The target was a YolD-like family protein from Kroppenstedtia pulmonis.

Target sequence: MNLDRFHLSHWKDLSFEERLKALQDLEHHYAKVQGRKPRNVESEKMPGLNYMGYYDPSQDIIKINEDHIKQDDFHYCCVETVIHEGRHAYQEE

Starting nanobody, numbered sequentially along the chain: QVQLQESGGGLVQAGGSLRLSCAASGITEIVLGMAWYRQTPGKQRERIAIIYSSGRTDYVDSVKGRFTISRDDAKNTMYLQMNSLIPEDTAVYYCNLKGLSEEDFDEFWGRGTQVTVSS

Folding the sequences together gives this model.
């Protein structure tokens, strides 16, 4: 997988939907590398920037704080959520 | 392979200042952030400051206002300016780098540098 989209200089030029697609592609890639089922990655409105994303086992979905996707300064939080919660989903299998 | 080398630790009197440096080399990953952790004997390693690739910073309350994290991207070097030091700041300080690669999201660590604050 080409990871250039996750370089901040490129990430800054992505739209909200392009960022969400990049995060979905990242989950798909690591699921393949780890030999696990890829989960859907979706955004969710949360009460504030201090709310981290999570894995919802009832829907089998990784949820990213919408405000983290919108703000360049929180690109790390988006990436960390996908990685961490993808591992969580795998552990539930 | 990422290598991190801390410098600038030592013995300092309470109320004094130190500046820690962390030189990074061998980076092939996308760097998402760099951080300073510290550890005292018998306690868990604690993240005290982080600087994200965006330039955004975060601190634990115990160092806020006294410590400043910064970086020089041209030198691949991160700094921690430590002012108004107190004996409770005595610890081994570790540099940390958070990187994204095709294989994984990885954290890399320096070997640590001792800071000792005497009264």
């Amino acid at each position: 997988m080409n990871l250039d989209r996750f370089h901040l200089s490129h990430w800054k030029d992505l739209s909200f939907e392009e960022r969400l697609k990049a995060l979905q592609d990242l989950e798909h890639h690591y699921a393949k590398v780890q030999g696990r089922k890829p989960r859907n990655v979706e955004s969710e409105k949360m009460p504030g920037l201090n709310y981290m994303g999570y894995y919802d086992p009832s829907q089998d979905i990784i949820k990213i704080n919408e405000d983290h996707i919108k703000q360049d300064d929180f690109h790390y939080c988006c990436v960390e959520t996908v990685i961490h919660e993808g591992r969580h989903a795998y552990q539930e299998e | 392979q990422v290598q991190l080398q801390e410098s600038g630790g030592g013995l300092v009197q309470a109320g004094g200042s130190l500046r820690l440096s962390c030189a990074a080399s061998g980076i092939t990953e996308i760097v998402l952030g760099m951080a300073w952790y510290r550890q005292t004997p018998g306690k868990q390693r604690e993240r005290i400051a982080i600087i994200y690739s965006s330039g955004r910073t975060d601190y634990v309350d115990s160092v806020k206002g006294r410590f400043t994290i910064s970086r020089d991207d041209a030198k691949n070097t991160m700094y921690l300016q430590m002012n108004s030091l107190i004996p409770e700041d005595t610890a081994v300080y570790y540099c940390n780098l958070k990187g994204l690669s095709e294989e994984d999201f990885d954290e890399f660590w320096g070997r640590g540098t001792q800071v000792t604050v005497s009264s």

All structures and outcomes were computed by a predictive model, and none has been confirmed by experiment.

Trial 1 made S53N/R56Y in the binder's CDR2. Ser53 had grazed target Leu8 and His75, while Arg56 lay against target Asp73 and Phe74 and hydrogen-bonded to the Asp73 backbone. Predicted affinity rose, and the variant became the parent sequence. Asn53 remained peripheral. Tyr56 gave up the hydrogen bond but still covered both loop residues, while binder Ile50 gained contact with target Tyr76, and binder Tyr52 with target Phe74 and Cys77. An aromatic ring beside Phe74 may have helped CDR2 settle more closely.

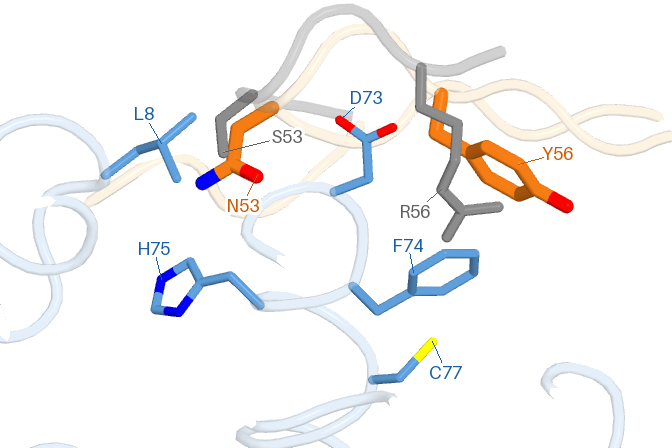
R56Y and S53N near target Asp73, Phe74, Leu8 and His75, with old side chains gray, new ones orange and target residues blue. The close-ups each come from a single predicted structure, whose polar contacts are dashed; some don't hold up in repeat predictions, and the text doesn't count them.

Trial 2 introduced G33A/E102L. Gly33 in CDR1 had no lasting contact, and Glu102 in CDR3 touched target Leu3 and made a backbone hydrogen bond to target His29. The modelled interface improved, and both substitutions were carried forward. The methyl group of Ala33 reached target Tyr76, plausibly filling a small gap beside the ring. Leu102 preserved the glutamate's interactions and also leaned against His29.

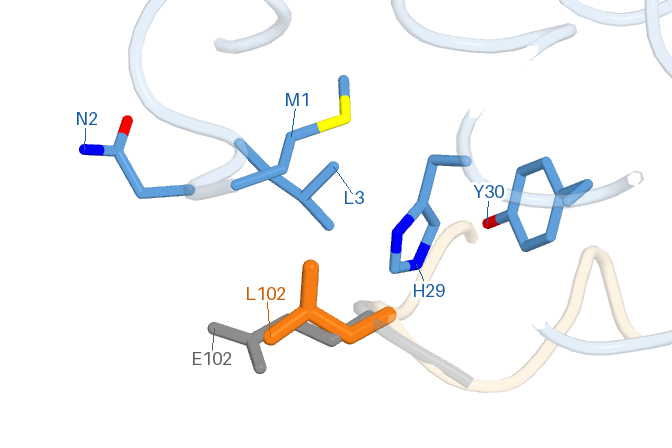
E102L beside target Leu3, His29 and Tyr30.

Trial 3 restored two starting residues with N53S/L102E. Asn53 had brushed target Leu8, His75 and Tyr76, and Leu102 had rested on target Leu3 and His29. Predicted affinity held about level, and the parent sequence was kept. Ser53 stayed marginal, while Glu102 retained Leu3 and the backbone bond to His29, which needs no particular side chain. Unless the two reversions offset each other, R56Y and G33A probably supplied most of the earlier gains.

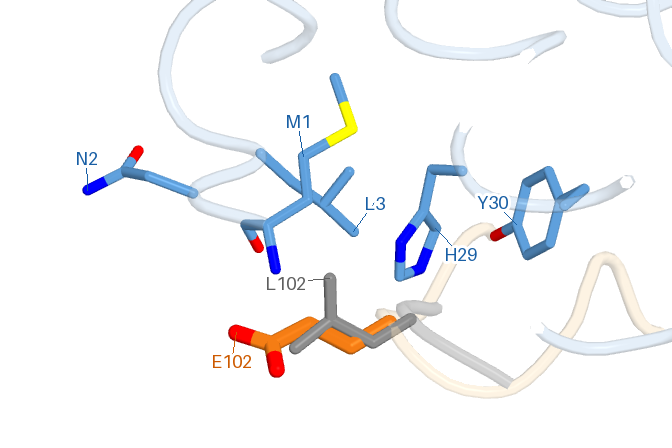
L102E beside target Leu3, His29 and Tyr30.

Trial 4 tested Y56N/L100Y. Tyr56 had covered target Asp73 and Phe74, and Leu100 in CDR3 had sat among target Leu3, Phe6, Tyr30 and Val79. Predicted affinity fell sharply. The binder could not be placed reliably, so there were no new contacts to read. Tyrosine may have been too bulky for the hydrophobic pocket around position 100, and asparagine would offer Phe74 much less surface than a ring.

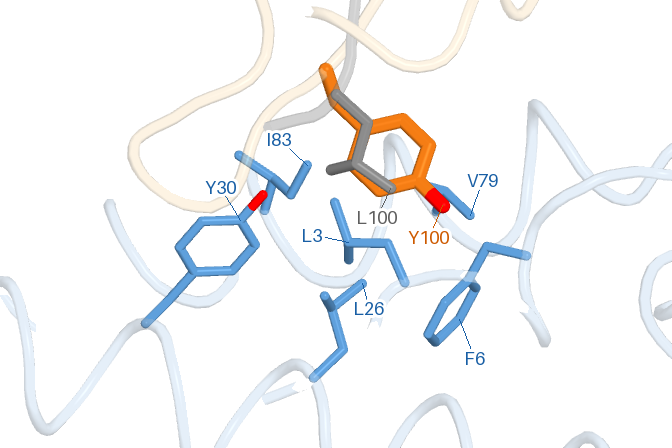
L100Y among target Leu3, Phe6, Tyr30, Val79 and Ile83.

In trial 5, L100K/L102G replaced the leucine in that pocket and the one lying against target Leu3 and His29. The pair was predicted to diminish binding greatly, and no dependable complex emerged. Burying a lysine charge among nonpolar side chains is usually costly. Glycine at 102 would also remove the side chain that met Leu3 and could make CDR3 floppier.

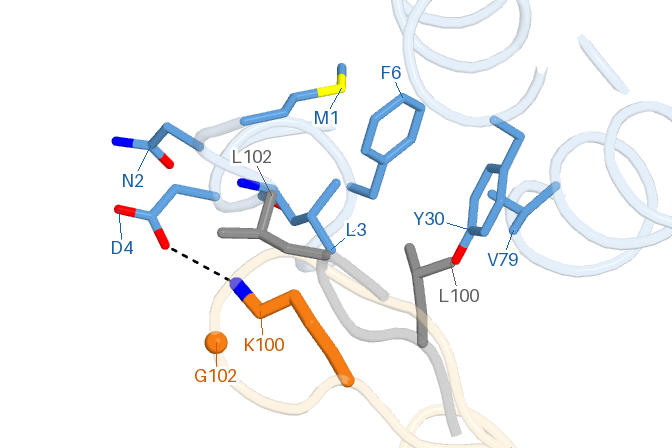
L100K and L102G near target Leu3, Phe6, Tyr30 and Val79.

Trial 6 combined K98I/S101Y in CDR3. Lys98 had lain along target Tyr76, and Ser101 had formed a backbone hydrogen bond with target Tyr30. The modelled interface deteriorated severely, leaving the binder's position uncertain. A short, branched isoleucine might not follow the Tyr76 ring as lysine's long chain did, and a tyrosine at 101 might crowd the backbone's approach to Tyr30.

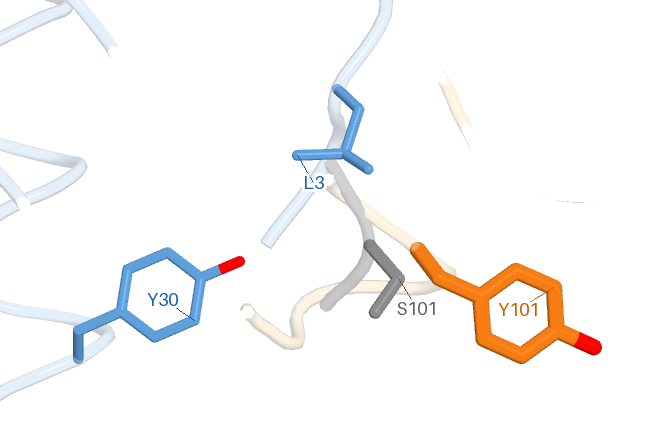
S101Y beside target Leu3 and Tyr30.

Trial 7 applied S54H/D104W. Ser54 in CDR2 had nestled against target Asp73 and hydrogen-bonded to its backbone. Asp104 in CDR3 had a backbone hydrogen bond to target Tyr30 and a salt bridge with target Arg87. Predicted affinity dropped steeply, with no trustworthy binding geometry. Each substitution put a ring in place of a small polar group, so crowding or lost polar interactions at either site could have been responsible.

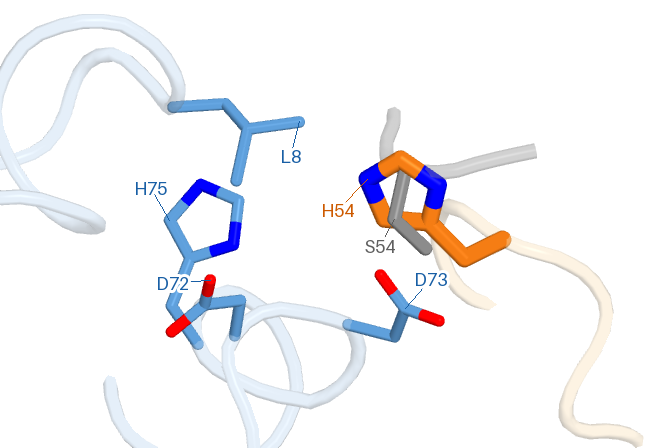
S54H near target Leu8, Asp72, Asp73 and His75.

Trial 8 made D104G/F105M. Asp104 had engaged target Tyr30 and Arg87, while Phe105 touched target Tyr76 and Ile83 and made a backbone hydrogen bond to Arg87. The substitutions were predicted to boost binding, and the variant became the parent sequence. Gly104 only skimmed Tyr30, and Met105 lay against target Glu80 and Ile83. The salt bridge was therefore dispensable in this combination. The contacts alone did not explain the gain, though glycine's backbone freedom and methionine's flexibility may have let CDR3 fit the helix with less strain.

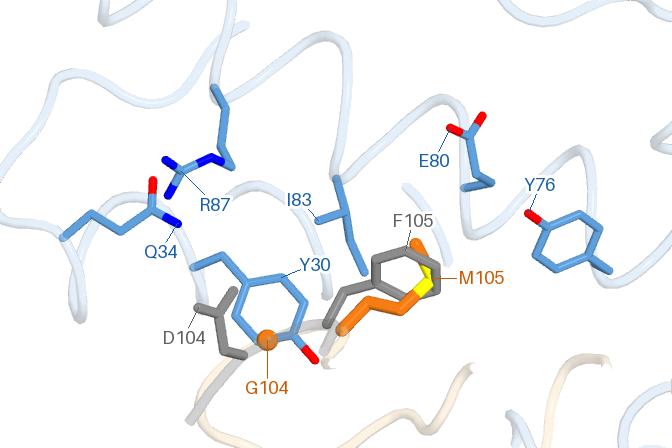
F105M and D104G near target Tyr30, Tyr76, Glu80, Ile83 and Arg87.

Trial 9 exchanged isomers with I30L/L102I. Binder Ile30 in CDR1 had contacted target Leu3, Phe6 and His7, and Leu102 had contacted target Leu3 and His29. Predicted affinity fell a long way. Leu30 no longer reached Leu3, and Ile102 kept Leu3 and its backbone bond but stopped resting against His29. Glu102 had lacked that same His29 contact without evident cost, so the likelier causes were the gap at position 30 or awkward branching close to the backbone at 102.

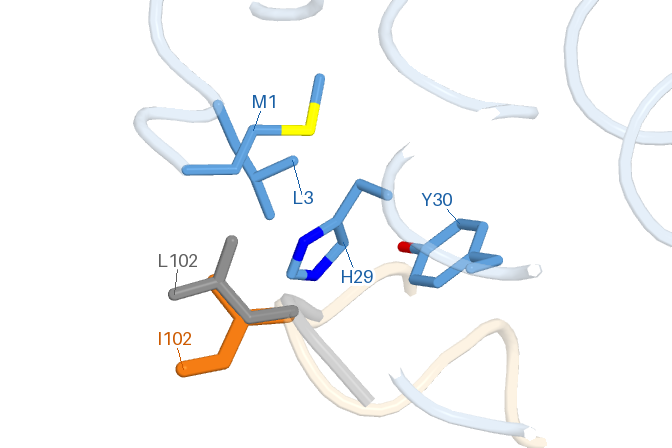
L102I beside target Met1, Leu3, His29 and Tyr30.

Trial 10 introduced I30E/S54Y, replacing the isoleucine at target Leu3, Phe6 and His7 and the serine bonded to target Asp73. The modelled interface became much poorer. Glu30 left its patch and hydrogen-bonded to target Tyr76, while Tyr54 lay against target Leu8, His75 and Tyr76. Binder Tyr52 gained a hydrogen bond to target Glu80 but lost Phe74. Binder Asn53 moved onto Tyr76 as Ala33 and Ile50 came off it. The new interactions apparently could not replace the original nonpolar fit and the Asp73 bond.

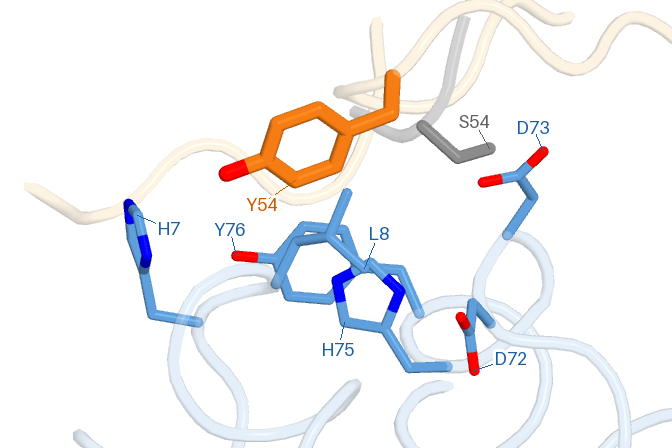
S54Y near target Leu8, Asp73, His75 and Tyr76.

Trial 11 tested I30Q/L32R in CDR1. Ile30 had covered target Leu3, Phe6 and His7, and Leu32 had sat against target Tyr76 and Val79. A large fall in predicted affinity followed. Gln30 kept only His7, now with a hydrogen bond, and Arg32 hardly reached Tyr76. Binder Val31 picked up Phe6, but binder Ile50 and Lys98 lost Tyr76, and binder Tyr52 lost target Phe74. Polar side chains seemed ill suited to this hydrophobic surface, with effects spreading to the other loops.

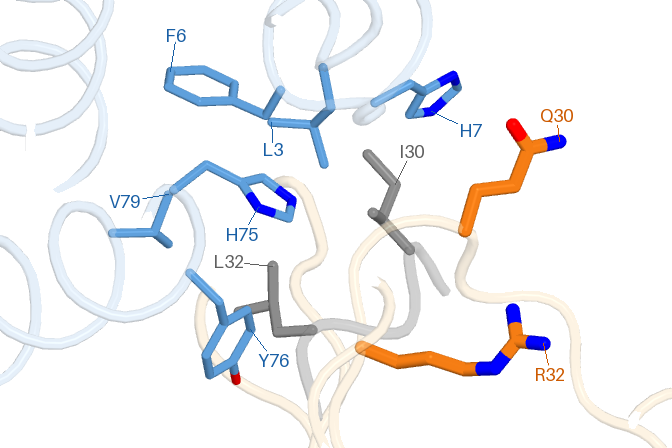
I30Q and L32R near target Leu3, Phe6, His7, Tyr76 and Val79.

In trial 12, E103Y/G104V altered two CDR3 residues that had only glanced off target Tyr30. The modelled interface deteriorated markedly. Tyr103 brushed target Tyr30 and Val33, and Val104 made a backbone hydrogen bond to Tyr30. Binder Asn53, Ser54 and Leu102 gained interactions with target Leu8, Asp73 and Met1, respectively, while Ile50 lost Tyr76 and Leu102 lifted off the side of His29. These shifts did not clearly account for so large a fall, although a branched valine could have strained the loop.

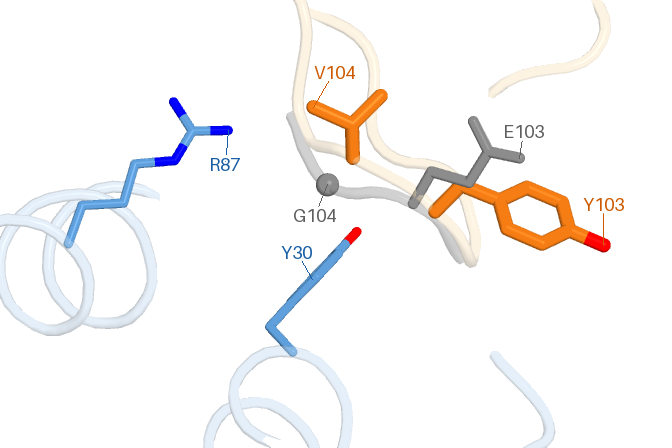
E103Y and G104V near target Tyr30 and Arg87.

Trial 13 paired L100P/G104R. Leu100 had filled the pocket of target Leu3, Phe6, Tyr30 and Val79, whereas Gly104 merely skirted Tyr30. Predicted binding weakened drastically, and the complex had no reliable arrangement. Proline would reach less deeply into the pocket and constrain the backbone, while an arginine at 104 might be repelled by target Arg87.

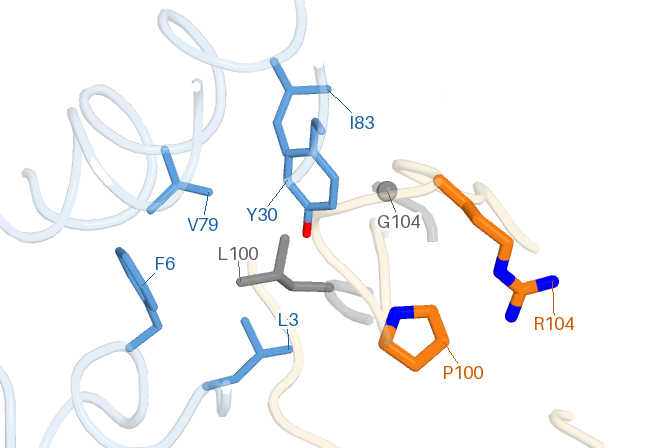
L100P and G104R, with the variant laid onto the earlier design's pose, near target Leu3, Phe6, Tyr30, Val79 and Ile83.

Trial 14 brought together I30L/L32R, at the binder residues that had met target Leu3, Phe6 and His7 and target Tyr76 and Val79. Predicted affinity fell heavily, and the binder's placement was unresolved. Keeping position 30 hydrophobic was thus not enough with an arginine at 32. Both substitutions had appeared in earlier unfavorable pairs, so either could have contributed.

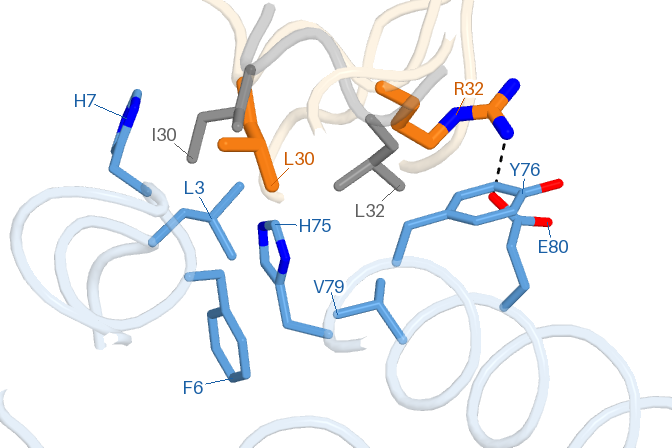
I30L and L32R near target Leu3, Phe6, His7, Tyr76 and Val79.

Trial 15 applied I30M/S54F. Ile30 had rested on target Leu3, Phe6 and His7, and Ser54 had bonded to the backbone of target Asp73. This combination was predicted to diminish binding substantially and gave no credible docked structure. Methionine may have lacked the compact shape that suited the patch. Phenylalanine had no hydroxyl for Asp73 and, like histidine and tyrosine before it, may have been too large for position 54.

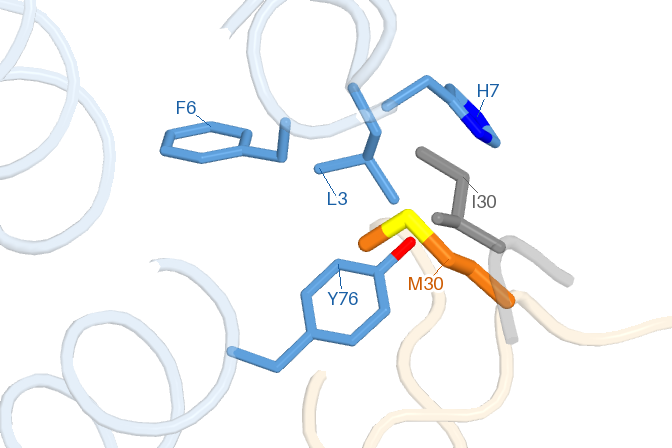
I30M beside target Leu3, Phe6, His7 and Tyr76.

Trial 16 made N53L/E103V at the interface's edges, where Asn53 had grazed target Leu8, His75 and Tyr76, and Glu103 had grazed target Tyr30. Predicted affinity fell, though less than in the other unfavorable trials. Leu53 settled against Leu8, and Val103 stayed marginal. Binder Leu102 gained target Met1 but eased off His29, Tyr56 lost target Asp73, and Leu100 lost target Leu3. A new hydrophobic contact at the rim seemed to come at the expense of the fit elsewhere.

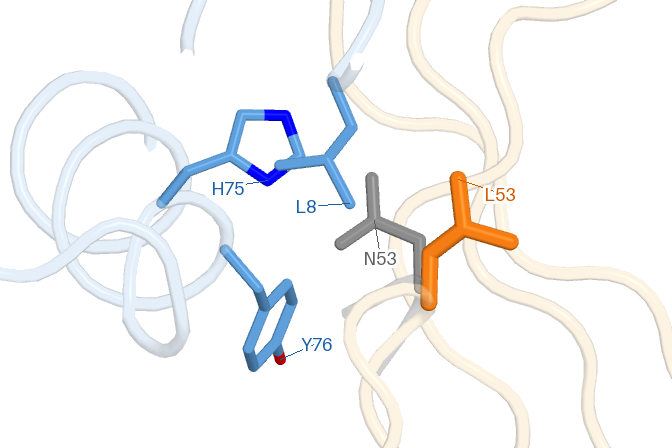
N53L near target Leu8, His75 and Tyr76.

Trial 17 combined A33Y/N53T. Ala33 had sat against target Tyr76, and Asn53 had lightly touched target Leu8, His75 and Tyr76. The modelled interface worsened greatly. Tyr33 only brushed target Glu80, and Thr53 stayed peripheral. Binder Ser54 gained a hydrogen bond to target Asp73, but Leu32 lost Tyr76 and Val79, and Ile50 also lost Tyr76. The space that held a methyl group was probably too small for a ring, which would have pushed the helix away.

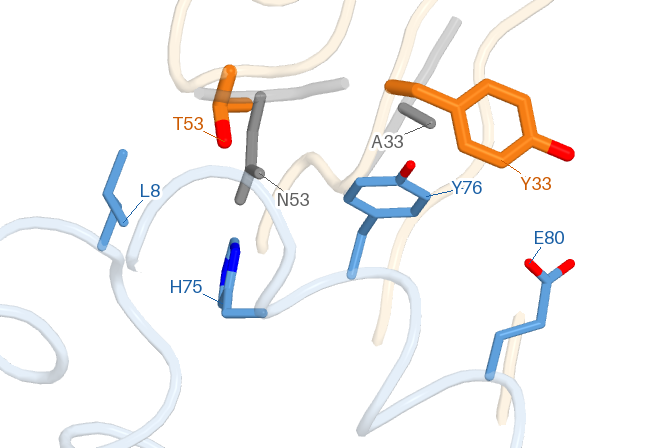
N53T and A33Y near target Leu8, His75, Tyr76 and Glu80.

Trial 18 introduced N53K/S54N, changing the asparagine loosely adjoining target Leu8, His75 and Tyr76 and the serine bonded to target Asp73. Predicted affinity declined sharply. Both new residues met Tyr76 and Asn54 kept the Asp73 bond, but the binder shifted. Its framework Arg47 formed a salt bridge with target Glu80, and its Tyr52 reached target Met52 and Glu80. Meanwhile, binder Ile30 lost target Phe6, and Ala33 and Ile50 lost Tyr76. The longer side chains may have displaced the closer nonpolar fit.

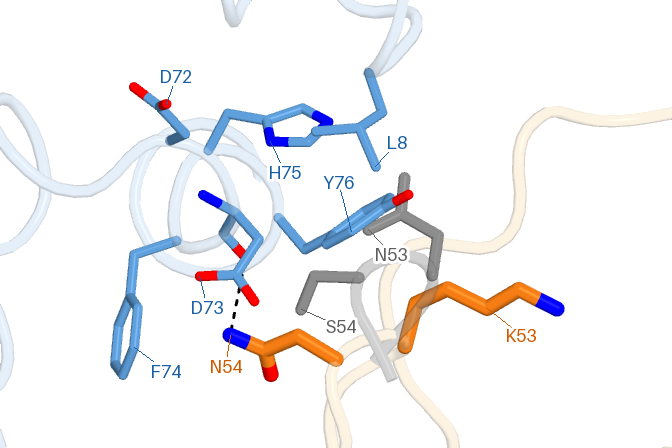
S54N and N53K near target Leu8, Asp73, His75 and Tyr76.

The best design overall came from trial 8 and carried G33A/S53N/R56Y/E102L/D104G/F105M. Its interface was confidently modelled, and its predicted binding was far better than the starting nanobody's.

Final sequence: QVQLQESGGGLVQAGGSLRLSCAASGITEIVLAMAWYRQTPGKQRERIAIIYNSGYTDYVDSVKGRFTISRDDAKNTMYLQMNSLIPEDTAVYYCNLKGLSLEGMDEFWGRGTQVTVSS

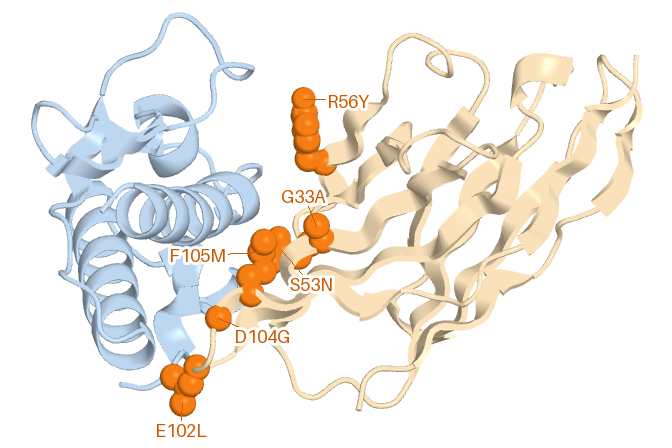
The whole final complex, with the target pale blue, the binder pale orange and side chains that differ from the start as orange spheres.

Because substitutions came in pairs, preferences at single positions remained inferences. The predictions favored a snug, largely nonpolar fit on two target surfaces. Around target Tyr76, they favored binder Leu32, a small Ala33, Ile50, aromatic Tyr52 and the long chain of Lys98. On the patch formed by target Leu3, Phe6, Tyr30 and Val79, they favored aliphatic residues of particular shape, namely isoleucine at binder position 30 and leucine at 100.

At the target's Asp73 and Phe74 loop, the modelled preference was for a small hydrogen-bonding serine at binder position 54 and a tyrosine at 56. In CDR3, it was for backbone hydrogen bonds from binder 101 and 102 to target Tyr30 and His29, with a flexible Gly104/Met105 pair leading onto target Glu80 and Ile83. Position 53 appeared to accept serine or asparagine, and 102 leucine or glutamate.

The predictions argued against charged or polar residues at binder positions 30, 32 and 100, rings at 33, 54, 100 and 101, and bulky or branched residues at 104. New hydrogen bonds, salt bridges and rim contacts were not favored when they came with a looser fit around target Tyr76 or the Leu3 and Phe6 patch.